# Designing a minibinder against the sigma factor SigS

A surface that mixes oily side chains with charges of both signs poses a double problem: a binder must cover the hydrophobic part while offering suitable partners to the polar groups around it. The site considered here, on the RNA polymerase sigma factor SigS from Butyricicoccus, was such a surface, largely helical and lined with leucines, phenylalanines, glutamates and arginines. All structures and binding effects described were computed, and none was measured.

Target sequence: MIDKMANGTEQMNWNIGKNDENDVLRAAQQGDSEALECLLRDYGRMVRAQAHMFTLRGADVEDMIQEGLLALFFAIESFSPQKGVPFPAYARLCVERRLRSFMRSNAARKHEPLSQAVSLDKPPFEDLKSYPSVSCISDPEAFIIGREEHKETLERLFDLLSHFEAQVLQLYLYGLSYDEIACKIGKSRKSVANAMQRVHQKAERL

Starting 80-residue binder: SLRRILDYLEEKAGDDERLKRILERIKEAIERGDNIPELFKLIKQFIRPLRRKSGSSSERLTIEGVIIFYQIRRVLKERQ

Co-folded model of the target and the binder:
Amino acid sequence: MIDKMANGTEQMNWNIGKNDENDVLRAAQQGDSEALECLLRDYGRMVRAQAHMFTLRGADVEDMIQEGLLALFFAIESFSPQKGVPFPAYARLCVERRLRSFMRSNAARKHEPLSQAVSLDKPPFEDLKSYPSVSCISDPEAFIIGREEHKETLERLFDLLSHFEAQVLQLYLYGLSYDEIACKIGKSRKSVANAMQRVHQKAERL
Amino acid sequence: SLRRILDYLEEKAGDDERLKRILERIKEAIERGDNIPELFKLIKQFIRPLRRKSGSSSERLTIEGVIIFYQIRRVLKERQ
Repeated sequence: MIDKMANGTEQMNWNIGKNDENDVLRAAQQGDSEALECLLRDYGRMVRAQAHMFTLRGADVEDMIQEGLLALFFAIESFSPQKGVPFPAYARLCVERRLRSFMRSNAARKHEPLSQAVSLDKPPFEDLKSYPSVSCISDPEAFIIGREEHKETLERLFDLLSHFEAQVLQLYLYGLSYDEIACKIGKSRKSVANAMQRVHQKAERL
Repeated sequence: SLRRILDYLEEKAGDDERLKRILERIKEAIERGDNIPELFKLIKQFIRPLRRKSGSSSERLTIEGVIIFYQIRRVLKERQ
């Protein structure tokens, strides 16, 4: 909830290695709600980063974050260390697939948000172990840049942006909230919101 | 416990008639126990107005909603 979560530094200082994460995952799978909450909070930036990408295409950010957190929950439940994919990579794939499916359903219905939950008793991610981009997932910057369809569109968009708008959009796509961006850049939240509004307007002309 | 979860939801509903009606539907879904997707949908509907009133911690409220759903689903699975 708080910036203790002081994102980058806690990973380095906490000695919460993969062994600790696997213990947290196992506890969550066995019903420990505190373990589940820990995982949902720890991966919140990843979910926001993916959700924010889709808002450039008109999705409601809160709906996308909600669906992304649901997908993360299912990833936590279905994860198996024996499959050879690290959980961060697995979770990212699960969230991406769910958000893409959700956005596609919304496009087909023209502004009708898909509020139906995925069936919780079905294994919705059974084909993920064969996902070919696992190696790209270990590098978050490469993941954002390496999406071929989005890469070309993003490059065209960035060419239209002012320096300030580009700076704001980069942080937004990294998953920062408007308040976090404002704090990092040293501007008001209103200035950041206005910049994002102009980004959305320019994105619509593409 | 289920009682503690329901007491928490009643506290969050307060005097809001819309939230009270949604909470009644949540209680009915728990009683039936056979439509987990409907339960999740109802919890999302319960949290959405709280997110809009709060304004400041919508992600936190969404996480709480997922936790509540998980806890209720665990109780329902233990009944089988």

The binder met the target through its third and fourth helices. In each round, a script made one mutation in the best design so far, called the baseline, and the variant was compared with it.

## The contact face of helix 3

Round 1 tested Phe40Tyr, adding a hydroxyl to a binder ring that rested against the target's Leu70. Predicted affinity was essentially unchanged, and the baseline stood. The tyrosine kept that contact and also reached the target's Leu120, while a little packing was lost elsewhere. Either aromatic ring appeared to serve.

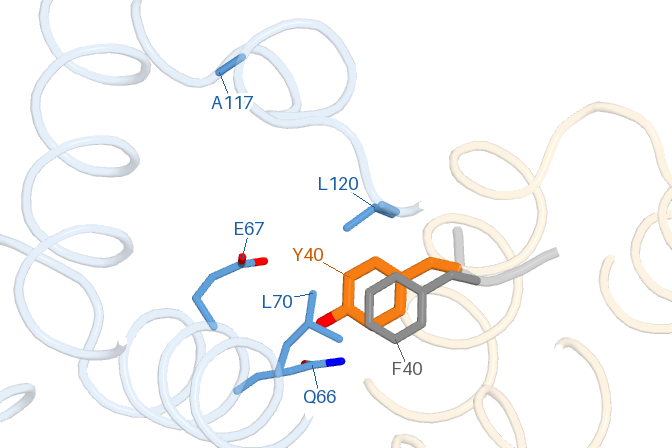
Phe40Tyr near the target's Leu70 and Leu120, with the old side chain gray, the new one orange and target residues blue. Here and below, any dashes link polar atoms that lie close in one sampled model; the text follows the consensus of the predictions, so the two can differ.

In round 2, Lys44Ser shortened a side chain that lay against the target's Gln66 and formed a salt bridge with its Glu67. Computed binding held level, so the lysine stayed. Serine gave up the salt bridge but hydrogen-bonded to Gln66, suggesting that one polar interaction could stand in for the other.

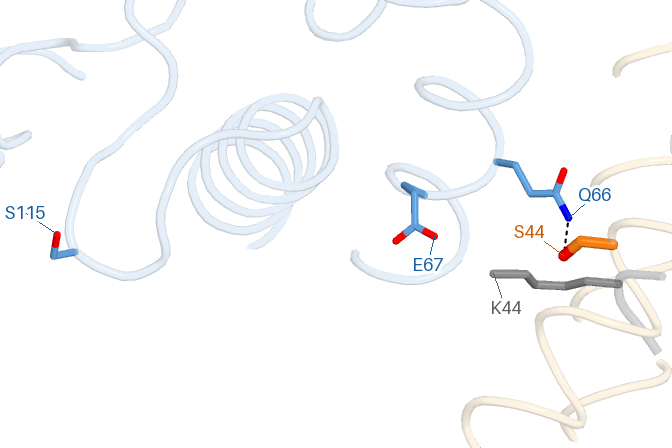
Lys44Ser beside the target's Gln66 and Glu67.

## Along helix 4

Round 3 introduced Arg73Pro, where the arginine had leaned on the target's Phe73 and paired with its Glu77. The variant came out far behind in the prediction and was discarded. No reliable bound arrangement emerged. Proline removed the positive charge and, lacking a backbone NH, probably disturbed the helix too; this round could not separate the two effects.

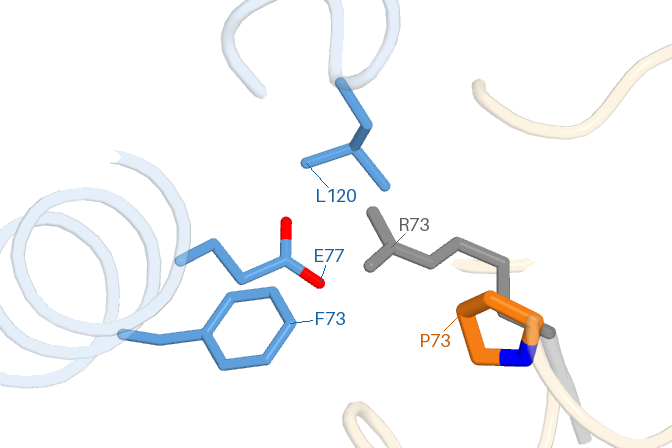
Arg73Pro, with the variant laid onto the earlier design's pose, near the target's Phe73 and Glu77.

Round 4 reversed a charge with Arg60Glu, at a binder position that only grazed the target's Met1. Predicted affinity rose sharply, and the variant became the baseline. The glutamate formed a salt bridge with the target's Arg41, so a likely repulsion between arginines had given way to an attraction. Contacts changed farther away as well: the binder's Ser58 now touched the target's Glu62 and its Arg74 hydrogen-bonded to the backbone of the target's Gly31, although its Lys44 and Arg73 each lost some packing.

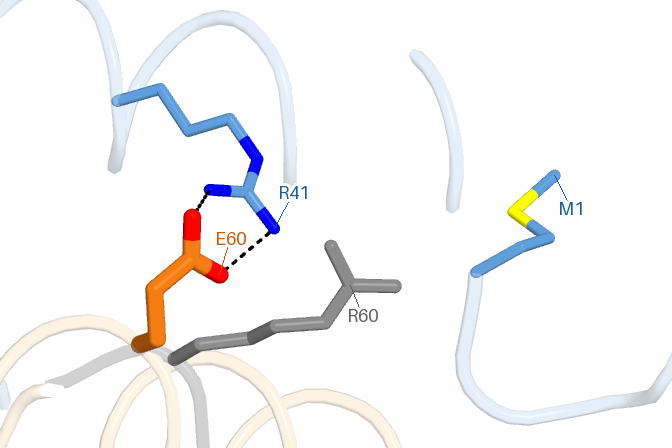
Arg60Glu with the target's Met1 and Arg41.

Next door, the binder's Glu59 paired with the target's Arg48 and packed against its Leu69. Round 5 trimmed it by one methylene with Glu59Asp. Computed binding went down steeply, and glutamate was retained. Aspartate still paired with Arg48 but no longer reached Leu69, and the binder's Arg51 lost its bonds to the target's Asp63 and Glu62 backbone. The charge alone was evidently not enough; the shorter chain may have maintained its salt bridge at the expense of the surrounding fit.

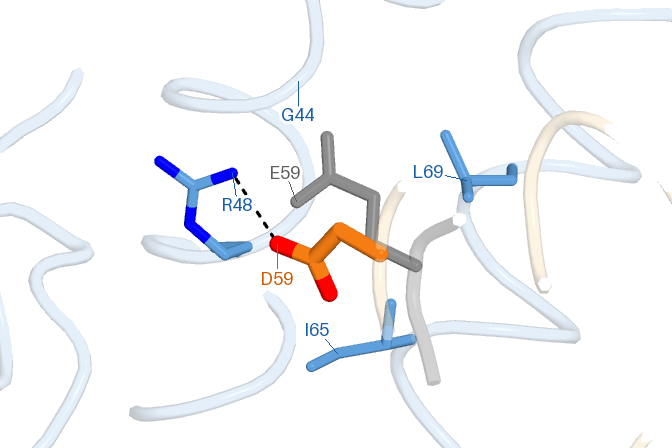
Glu59Asp among the target's Gly44, Arg48, Ile65 and Leu69.

Round 6 tried Arg73Leu, replacing the binder's partner for the target's Glu77 with an uncharged residue well suited to helices. The mutation was computed to be strongly unfavorable and was dropped. Leucine scarcely touched the target's Phe73, the binder shifted, and its Ile67 came away from the target's Leu36. Since both proline and leucine had fared badly, the salt bridge that neither could form was the likeliest common cause.

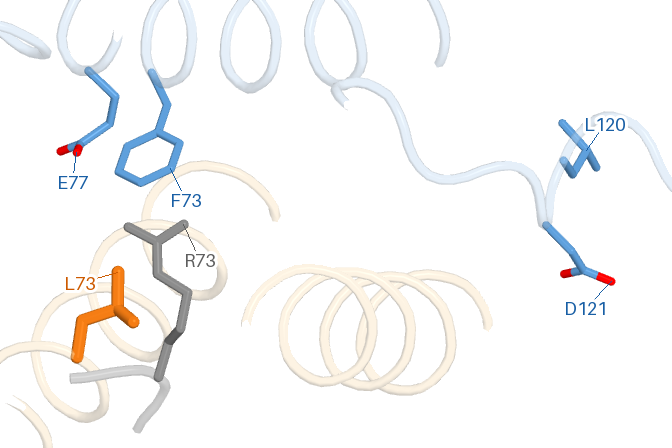
Arg73Leu near the target's Phe73 and Glu77.

In round 7, Ile63Ser put a small polar group in place of a branched hydrocarbon nestled against the target's Leu40 and Arg41. Predicted affinity fell a long way, and isoleucine stayed. The variant had no dependable docked position from which to read contacts. Serine presumably left a gap over the hydrophobic surface and buried a hydroxyl with no good partner.

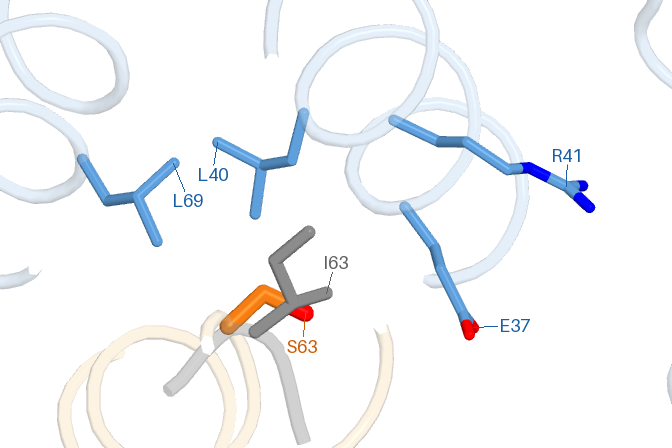
Ile63Ser with the target's Glu37, Leu40, Arg41 and Leu69.

Round 8 added a methyl group with Ser58Thr, where serine lay against the target's Glu62. This variant came out ahead in the prediction and became the baseline, carrying Arg60Glu + Ser58Thr. Threonine kept the packing and added a hydrogen bond to Glu62, although the binder's Arg51 lost its bond to that residue's backbone. Branching may have held the hydroxyl in a more useful orientation.

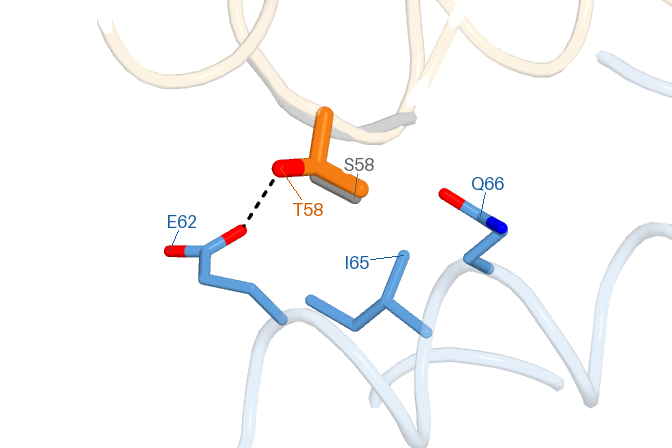
Ser58Thr, with the old binder laid onto the new pose, beside the target's Glu62, Ile65 and Gln66.

## The near end of helix 3

Round 9 exchanged isomers with Ile36Leu, at a binder position with no persistent target contact. Computed binding stayed about where it was, as did the baseline. Leucine found no lasting partner either, so the difference in shape probably had little to act on.

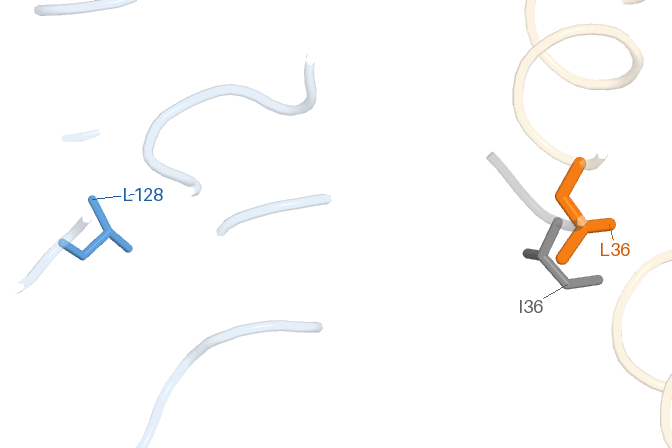
Ile36Leu and the target's Leu128.

Pro37Ala, in round 10, replaced another binder residue that had no regular contact with the target. The prediction showed no real difference, and proline was kept. Alanine merely brushed the target's Leu128. Proline is often tolerated in the first turn of a helix, which may explain why removing it mattered so little.

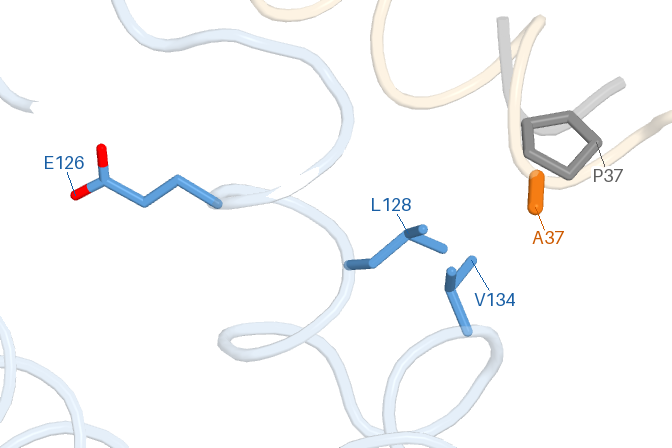
Pro37Ala near the target's Glu126, Leu128 and Val134.

## The first turn of helix 4

Round 11 made the charge reversal Glu59Arg, at the binder position touching the target's Arg48 and Leu69. Computed binding dropped heavily, and the mutation was rejected. Arginine still packed on Leu69, but the salt bridge was gone and the binder moved, probably repelled by Arg48. Aspartate had kept the charge without the reach, and arginine the reach without the charge; the position appeared to need both.

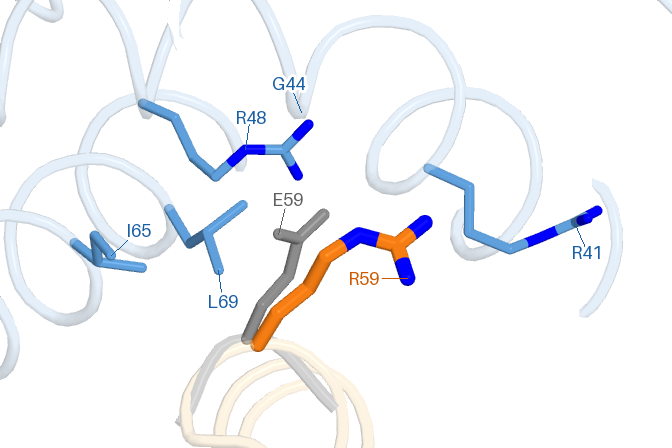
Glu59Arg among the target's Arg41, Arg48, Ile65 and Leu69.

In round 12, Thr58Tyr placed a large ring where threonine had packed against and hydrogen-bonded to the target's Glu62. Predicted affinity fell, so threonine remained. Tyrosine still touched Glu62, but its hydrogen bond went to the target's Gln66. The binder's Arg51 lost its own bond to Gln66 and its salt bridge with the target's Asp63. Although the binder's Glu59 gained packing, the ring seemed to have displaced interactions worth more than those it brought.

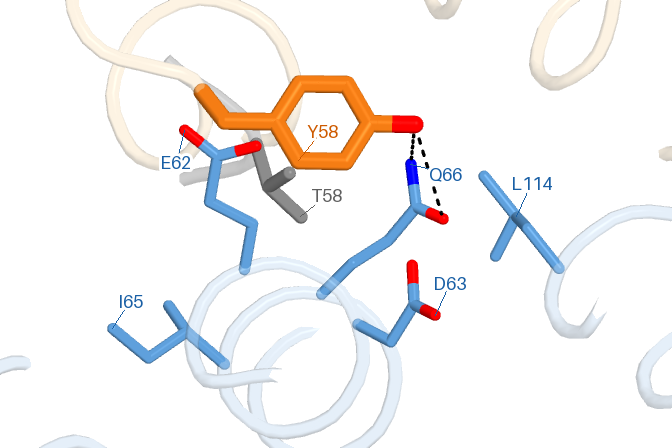
Thr58Tyr with the target's Glu62, Asp63 and Gln66.

## The flank of helix 3

Round 13 tested Lys41Glu, reversing the charge of a binder side chain that made no sustained target contact. The variant finished level in the prediction and was not adopted. Glutamate was equally unengaged, suggesting that charge mattered little without a close partner.

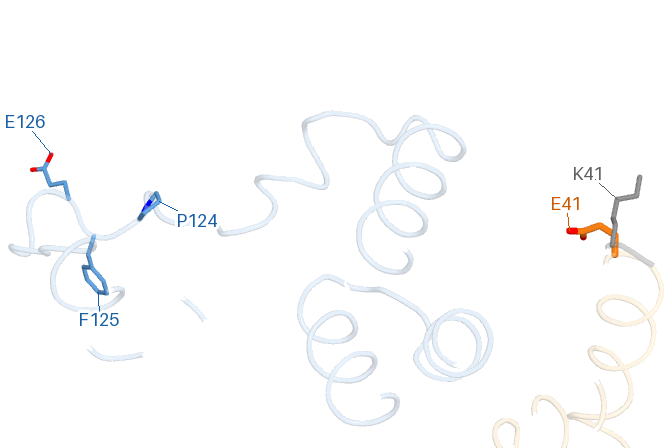
Lys41Glu near the target's Pro124, Phe125 and Glu126.

Round 14 replaced the same unpartnered lysine through Lys41Arg, preserving its charge. Predicted affinity barely moved, leaving the baseline in place. Arginine packed against the target's Pro123, and the binder's Ile22 and Arg25 picked up contacts with the target's Leu120. These additions lay outside the main site and apparently contributed little.

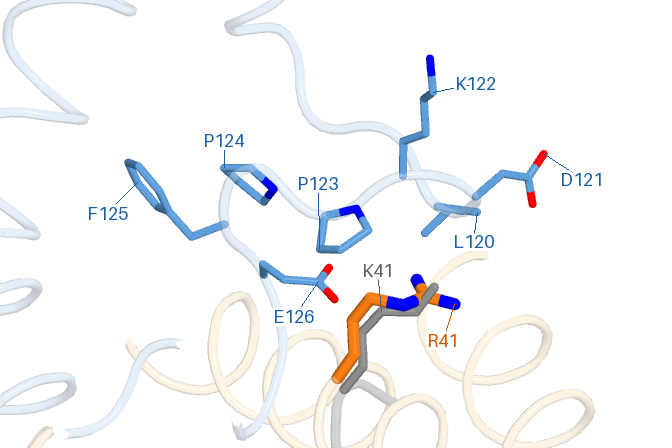
Lys41Arg along the target's stretch from Leu120 to Glu126.

## The edge facing the target's Glu62

In round 15, Thr58Lys put a positive charge where threonine had hydrogen-bonded to the target's Glu62. The change was computed to be highly unfavorable and was not kept. Lysine lay against Glu62 without forming a salt bridge or hydrogen bond. The binder shifted, and its Lys44, Arg51 and Glu59 lost contacts with the target's Leu70, Gln66 and Leu69, respectively. As with tyrosine, a long side chain seemed to fit poorly here, even one of complementary charge.

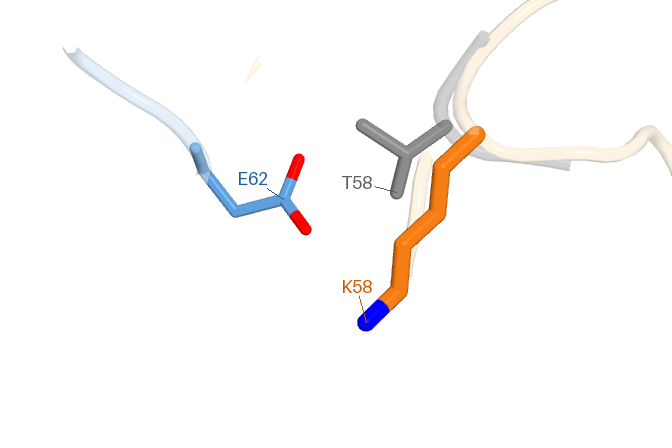
Thr58Lys, with the old binder laid onto the new pose, beside the target's Glu62.

## What the target asks of a binder

The best design was Arg60Glu + Ser58Thr, which came out far ahead of the start in the prediction and had a confidently modelled interface.

Final sequence: SLRRILDYLEEKAGDDERLKRILERIKEAIERGDNIPELFKLIKQFIRPLRRKSGSSTEELTIEGVIIFYQIRRVLKERQ

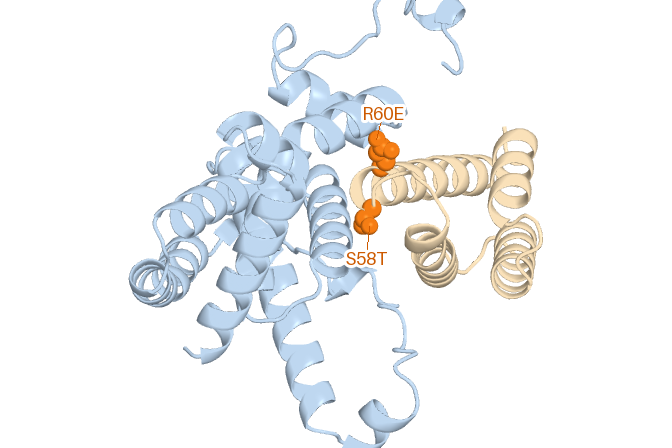
The whole final complex, with the target pale blue, the binder pale orange and the side chains that differ from the start as orange spheres.

The predictions favored a hydrophobic center on helix 4. The binder's Ile63, Val66, Ile67, Phe69 and Tyr70 covered the target's Leu36, Leu40, Leu69 and Phe73, and Tyr70 also hydrogen-bonded to the target backbone at Ala28, Gly31 and Asp32. Of these binder positions, only 63 was tested. On helix 3, either phenylalanine or tyrosine at 40 suited the target's Leu70.

Around that center, the predictions favored closely fitted polar groups on the binder: glutamate at 59 for the target's Arg48, arginine at 73 for its Glu77, and a compact threonine at 58 for its Glu62. Glutamate was much preferred to arginine at 60, near the target's Arg41, although that salt bridge was not among the final model's main contacts. The binder's untested Arg48 and Arg51 both paired with the target's Asp63, while positions 36, 37, 41 and 44 tolerated the substitutions tried.

The changes to avoid, on these predictions, were a small polar residue at binder position 63, a shortened or positive side chain at 59, a long or bulky one at 58, and loss of the arginine at 73.